# Side-chain swaps in an antibody Fv against an HTH hxlR-type protein

The Fv covered a largely helical surface of its target, an HTH hxlR-type domain-containing protein, and reached onto neighbouring strands. This surface mixed charged side chains with aliphatic and aromatic patches. All structures and binding outcomes came from computation, not experiment.

Target: MKKTKLSSTNQVNKTYLEDVCMGAYALGIIGSRWKFSIFFYLKDRPMRFSELKQSVQGITERMLALNLTEMERDKLLTRTVFAEVPVRVVYELTPIGMALTPVWDQLGNWGMQHKDIVSEDESKSM

Starting Fv: VH: QVQLVQSGAEVKKPGSSVKVSCKASGGSSEDDFVHWVRQAPGQGLEWMGEILPEYGITDYNQRFKGRVTITADESTSTAYMELSSLRSEDTAVYYCARDNLSRGTLAIPIWGQGTLVTVSS VL: DIVMTQTPLSLSVTPGQPASISCRSSQSLLYDNYRNFLHWYLQKPGQSPQLLIYEASNRFSGVPDRFSGSGSGTDFTLKISRVEAEDVGVYYCMQSFGDPFTFGQGTKLEIK

Here is the predicted structure of the unmutated complex.
Amino acid sequence: MKKTKLSSTNQVNKTYLEDVCMGAYALGIIGSRWKFSIFFYLKDRPMRFSELKQSVQGITERMLALNLTEMERDKLLTRTVFAEVPVRVVYELTPIGMALTPVWDQLGNWGMQHKDIVSEDESKSM
Amino acid sequence: QVQLVQSGAEVKKPGSSVKVSCKASGGSSEDDFVHWVRQAPGQGLEWMGEILPEYGITDYNQRFKGRVTITADESTSTAYMELSSLRSEDTAVYYCARDNLSRGTLAIPIWGQGTLVTVSS
Amino acid sequence: DIVMTQTPLSLSVTPGQPASISCRSSQSLLYDNYRNFLHWYLQKPGQSPQLLIYEASNRFSGVPDRFSGSGSGTDFTLKISRVEAEDVGVYYCMQSFGDPFTFGQGTKLEIK
């Protein structure tokens, strides 16, 4: 029997897919364009909020805060508060967060192949 | 369980300033944005700005640029909104509210009781 | 600014009957291919706004299941399957997608 809670179509569809497919579960965790950009910088070193804001092109502070909160909840990173004046807060990927490196690399490679195919077809059609 | 308690009603003259306080109790508000929203009598809701106390990050509705200042004091769990150069059109109920950033959403579930600010000669 | 347009602006409903409120945004509120940064609030007479539905379709804790939200992109609907006397007040949609956050004009719901 499927879950009978909530009449929300969005919640029902998401929950069902994540129950039956680990790929769908993973996409629910990583499927934000901002999270790849945040990962891209954090994979090299821990970073402060302000450093990430300067590095991730086009992100607002509000969206950065939201994505960092989600990534911390999902255990992809930790934040550490250093007792300094002013207080220093630093974000760092966890081991499971860092383990996404080959996943992102393969997605990027597939994305390049797909973009080349779509762009080539459009050029021939014109 | 977080509750937001605001300072009491105020009557102000045009050209003056008002500072409304918003104290959080029953939990920490440091991890969520504190928002300020106003409602003129018989009118809808208007977002004024926000602060994320942990990082000291503020953002303001450009309609209020130069007139609104939002601050927070973490030691007392209190946020403040100051509106300067008051006009009669600023007569409204001023709400503070807290979002659910710490739970991964920007919905705003927790609202203070509101503070009536009356601007009259 | 993202303009939020609610229809109708006023509803008069017989108790036990359904009600439906529409909210339309001037641009898409769809964030990451399935999350819509659109929220519904009820402001009962003399009270602060209270959250009913977040992210278009998720019922907030403690909200009765007669309230439901649907829609995506620019068109959103709040439905009340059976209106009760305690449901009177003004309903607002709000977007948290853009800067600034903006609200619809409100829909006043009354009992016939």

Numbering is sequential along each chain. Binder residues carry VH or VL, and unprefixed residues belong to the target. Each design was built on the reference, the best Fv up to that point.

## VH I57S and VL D99E

VH I57S with VL D99E scored far below the starting Fv and was dropped. VH I57 had rested against F49 and E61, while VL D99 formed a salt bridge with R62. The new complex could not be placed reliably, leaving the cause unresolved.

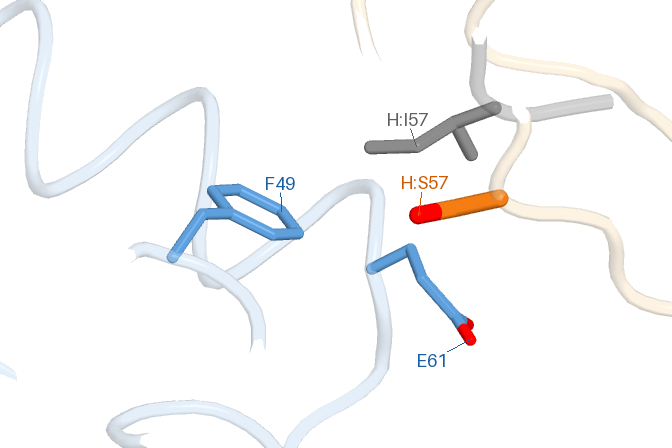
VH I57S beside F49 and E61, with the old side chain gray, the new one orange and target residues blue. Throughout, dashed lines are the polar contacts of just the one model drawn; only those that persist from model to model count as bonds in the text.

## VH E30S and VH Y55H

VH E30S with VH Y55H came out ahead in the prediction and became the reference. VH position 30 made no lasting contact in either form. In CDR-H2, histidine kept the tyrosine's contacts with F49 and V89 and its hydrogen bond to Y91, and also packed against Y91. The smaller ring may have fitted better, although neither swap was tested alone.

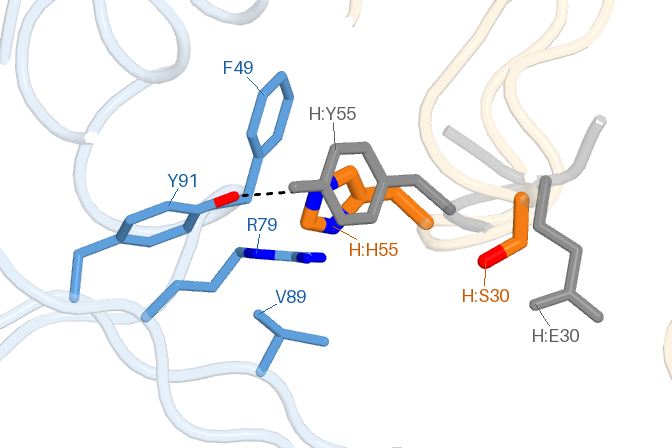
VH Y55H and VH E30S with target F49, R79, V89 and Y91.

## VH F33S and VH G104L

With VH F33S and VH G104L, the Fv was much less likely to bind, by the model, and the reference stood. Serine lost the phenylalanine's packing against R62. In CDR-H3, leucine pressed against T69, E70 and R73, which glycine had only grazed, and the Fv shifted. Either the missing ring or the added bulk could have been responsible.

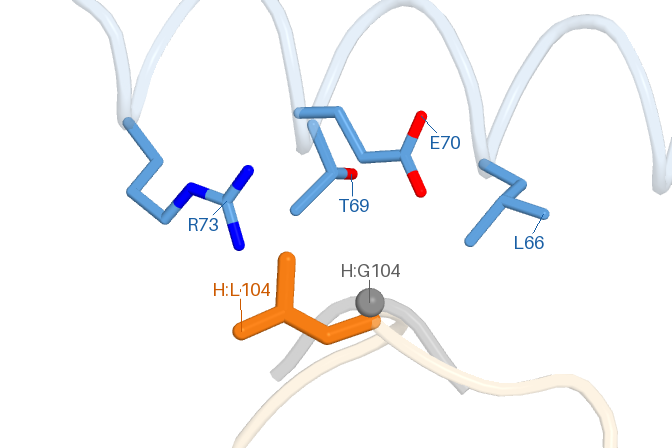
VH G104L with target L66, T69, E70 and R73.

## VL Y31F, VL Y34L and VL N58D

VL Y31F, VL Y34L and VL N58D together scored below the reference and were discarded. Phenylalanine still met W34 and M63 but lacked the hydroxyl to bond with N67, a plausible cost. Leucine lost a marginal contact with K14, and aspartate exchanged one with Q11 for a hydrogen bond to S8.

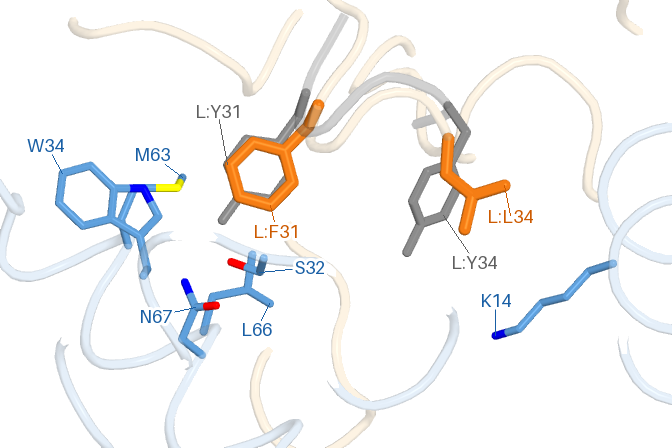
VL Y31F and VL Y34L with target K14, S32, W34, M63, L66 and N67.

## VL R35Y and VL F101A

VL R35Y with VL F101A scored about level with the reference, which was retained. Tyrosine traded a salt bridge with E70 for a hydrogen bond to Q11, and alanine scarcely reached R62. The Fv shifted, separating VH D59 from R62 and bringing VH E50 near the like-charged E61. New packing of VH F33 against E61 and A65 may have helped offset these costs.

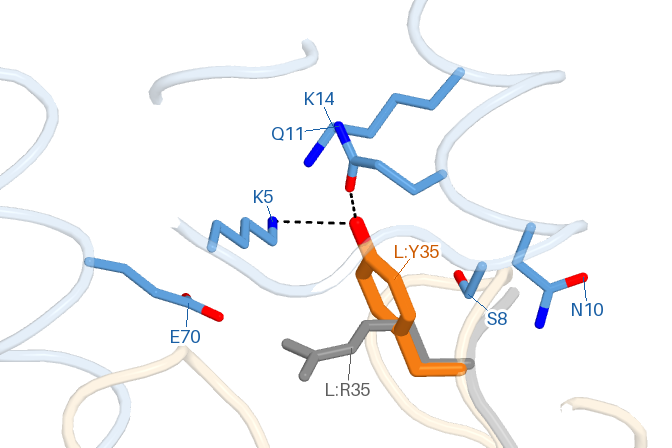
VL R35Y with target K5, S8, N10, Q11, K14 and E70.

## VH S102T and VL R35H

VH S102T with VL R35H came out far behind in the prediction and was dropped. The serine had brushed T69, and the arginine had paired with E70. A shorter, mostly neutral histidine would replace that charge poorly, but no dependable binding geometry emerged to check this.

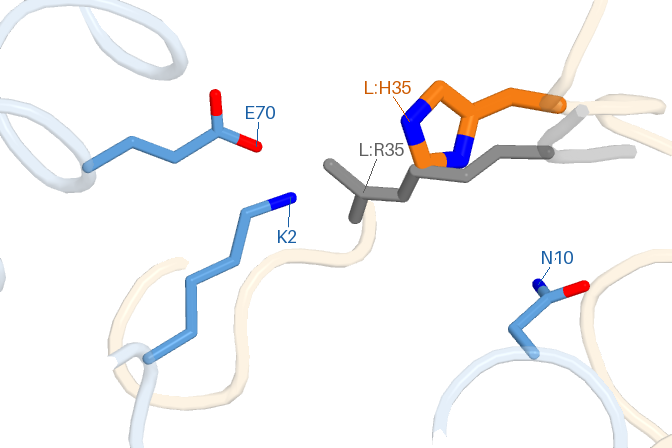
VL R35H with target K2, N10 and E70.

## VH E54I and VL F97L

VH E54I and VL F97L made the Fv more likely to bind, by the model, and both were kept. Isoleucine gave up a salt bridge with R79 but stayed against V89, a suitably nonpolar neighbour. Leucine grazed M63, whereas phenylalanine had made no stable contact. VL Y31 exchanged W34 for L66, and VL F37 lost M63. These contacts did not clearly explain the gain.

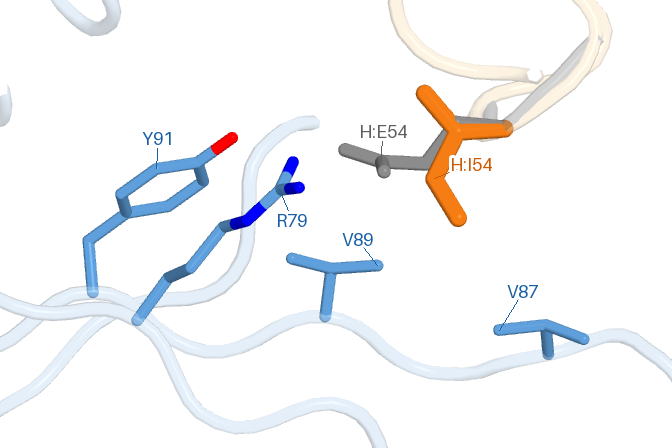
VH E54I with target R79, V87, V89 and Y91.

## VH N100L, VL Y34N and VL P100A

The design combining VH N100L, VL Y34N and VL P100A scored above the reference and replaced it. None of these positions touched the target consistently, before or after. Elsewhere, VL D99 gained a backbone hydrogen bond to R62, and VL Y31 left L66. The benefit may have been indirect, perhaps through loop conformation.

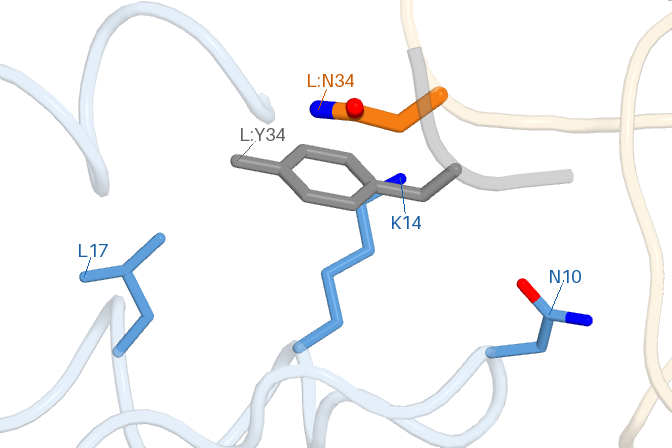
VL Y34N with target N10, K14 and L17.

## VH D31E, VH I54Y and VH S102W

VH D31E, VH I54Y and VH S102W put the design far behind in the prediction and were not kept. Glutamate preserved the salt bridge with R79 and added packing there, tyrosine reached V81 as well as V89, and tryptophan, like serine, only skimmed T69. All three side chains grew, but the contacts did not account for the loss.

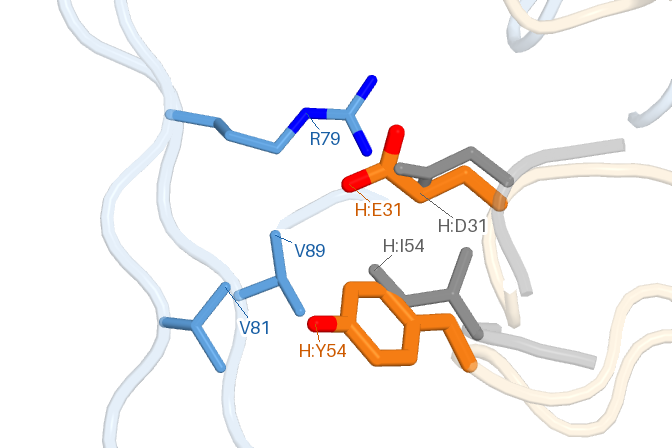
VH I54Y and VH D31E with target R79, V81 and V89.

## VH L101T and VL D32Q

VH L101T with VL D32Q scored far below the reference and was set aside. Leucine had covered A65 and L66, whereas threonine reached only A65. Glutamine kept the hydrogen bond to S32, added one to the R33 backbone and removed a negative charge near E70. Since those changes looked benign, lost hydrophobic contact with L66 was the likelier cause.

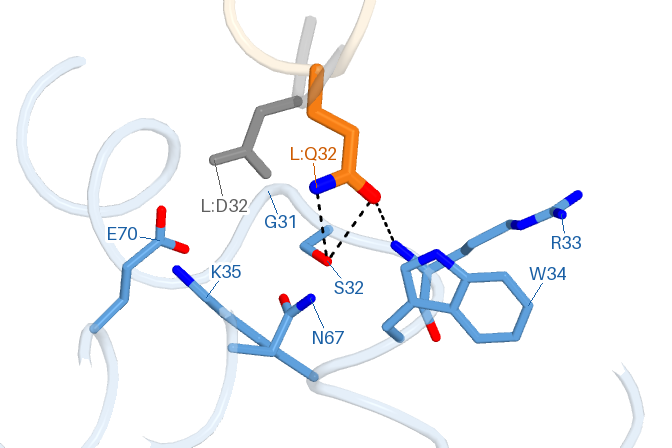
VL D32Q with target G31, S32, R33, W34, K35, N67 and E70.

## VH T58Y and VL D32E

With VH T58Y and VL D32E, the Fv was about as likely to bind, by the model, and the reference stayed. Tyrosine, like threonine, hardly met E61. Glutamate held S32, bonded to the R33 backbone and no longer lay close to E70. Loss of the salt bridge between VH D59 and R62 may have cancelled any benefit.

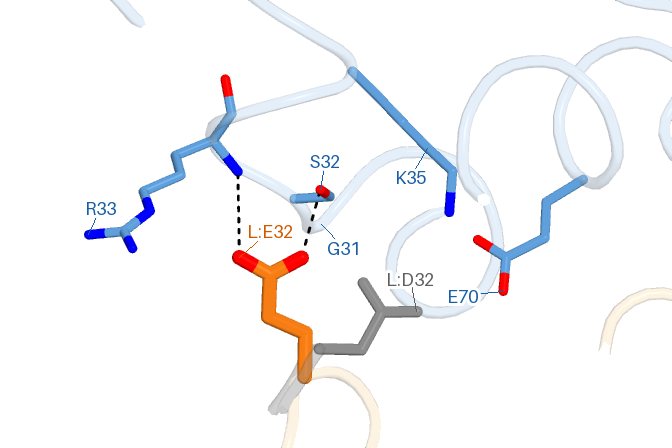
VL D32E with target G31, S32, R33, K35 and E70.

## VH H55Y and VH I57D

VH H55Y with VH I57D came out behind in the prediction and was discarded. The restored tyrosine still bonded to Y91 but did not pack against it. Aspartate lost F49 and placed a negative charge beside E61, probably a repulsive pairing. VH D59 also parted from R62.

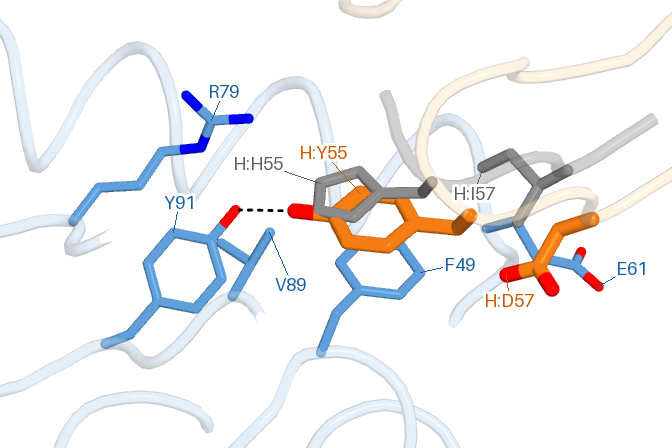
VH H55Y and VH I57D with target F49, E61, R79, V89 and Y91.

## VH I57N, VH L101Q and VL F37L

VH I57N, VH L101Q and VL F37L scored far below the reference and were dropped. Asparagine kept the isoleucine's contacts and hydrogen-bonded to E61. Glutamine stayed against A65 and bonded to T69 and the L66 backbone. However, neither it nor VL L37 packed against L66 as their predecessors had, and VH D59 lost R62. The new hydrogen bonds apparently could not compensate.

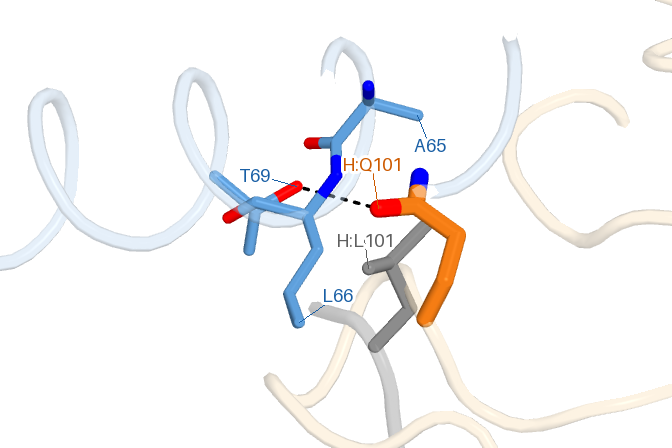
VH L101Q with target A65, L66 and T69.

## VH F33Q, VH H55M and VH L101W

VH F33Q, VH H55M and VH L101W left the Fv much less likely to bind, by the model, and were not adopted. The phenylalanine had lain against R62, the histidine against F49, V89 and Y91, and the leucine against A65 and L66. Without a trustworthy new structure, the loss could not be traced to any one site.

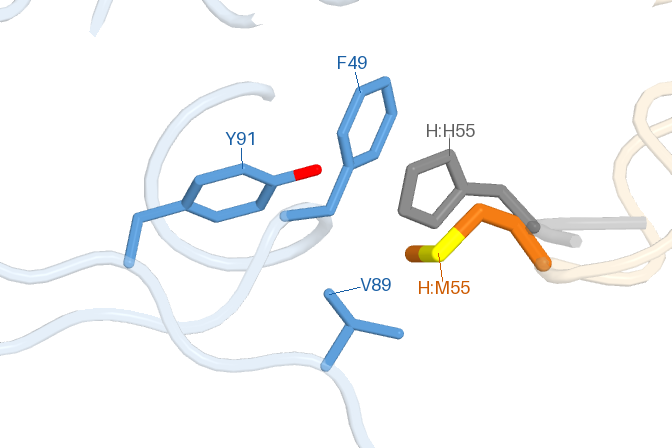
VH H55M with target F49, V89 and Y91.

## The accumulated swaps

The best design carried VH E30S, VH E54I, VH Y55H, VH N100L, VL Y34N, VL F97L and VL P100A. It scored far above the starting Fv, with a confidently predicted interface.

Final Fv: VH: QVQLVQSGAEVKKPGSSVKVSCKASGGSSSDDFVHWVRQAPGQGLEWMGEILPIHGITDYNQRFKGRVTITADESTSTAYMELSSLRSEDTAVYYCARDLLSRGTLAIPIWGQGTLVTVSS VL: DIVMTQTPLSLSVTPGQPASISCRSSQSLLYDNNRNFLHWYLQKPGQSPQLLIYEASNRFSGVPDRFSGSGSGTDFTLKISRVEAEDVGVYYCMQSLGDAFTFGQGTKLEIK

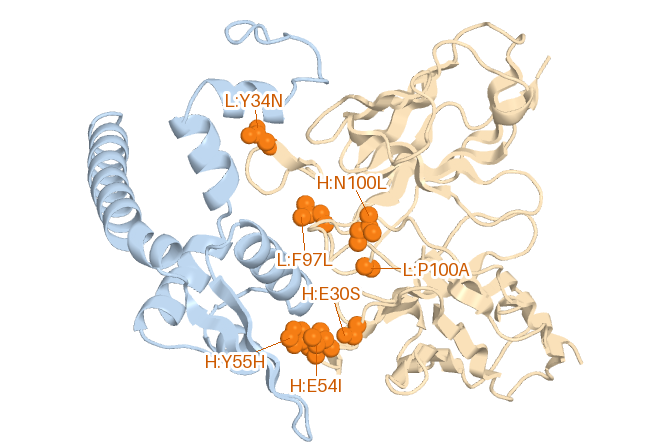
The final complex, with the target pale blue, the binder pale orange and side chains that differ from the start as orange spheres.

## What the predictions favored

The favored interface surrounded R62 with acids (VH E50, VH D59), nonpolar side chains (VH F33, VH L106, VL F101) and backbone hydrogen bonds (VL G98, VL D99). Hydrophobic VH L101 and VL F37 covered L66. Around F49, V89 and Y91, the preferred combination was histidine at VH 55 with isoleucines at VH 54 and VH 57. VL Y31 supplied a hydrogen bond to N67, while VH D31 and VL R35 paired with the opposite charges of R79 and E70.

Because swaps always came in groups, individual preferences remained inferences. The predictions disfavored every design that replaced VH F33 or VH L101, made VH 57 polar, or enlarged VH S102. They could tolerate losing the VH D59 or VL R35 salt bridge in some combinations. Overall, they favored preserving nonpolar packing over trading it for extra hydrogen bonds.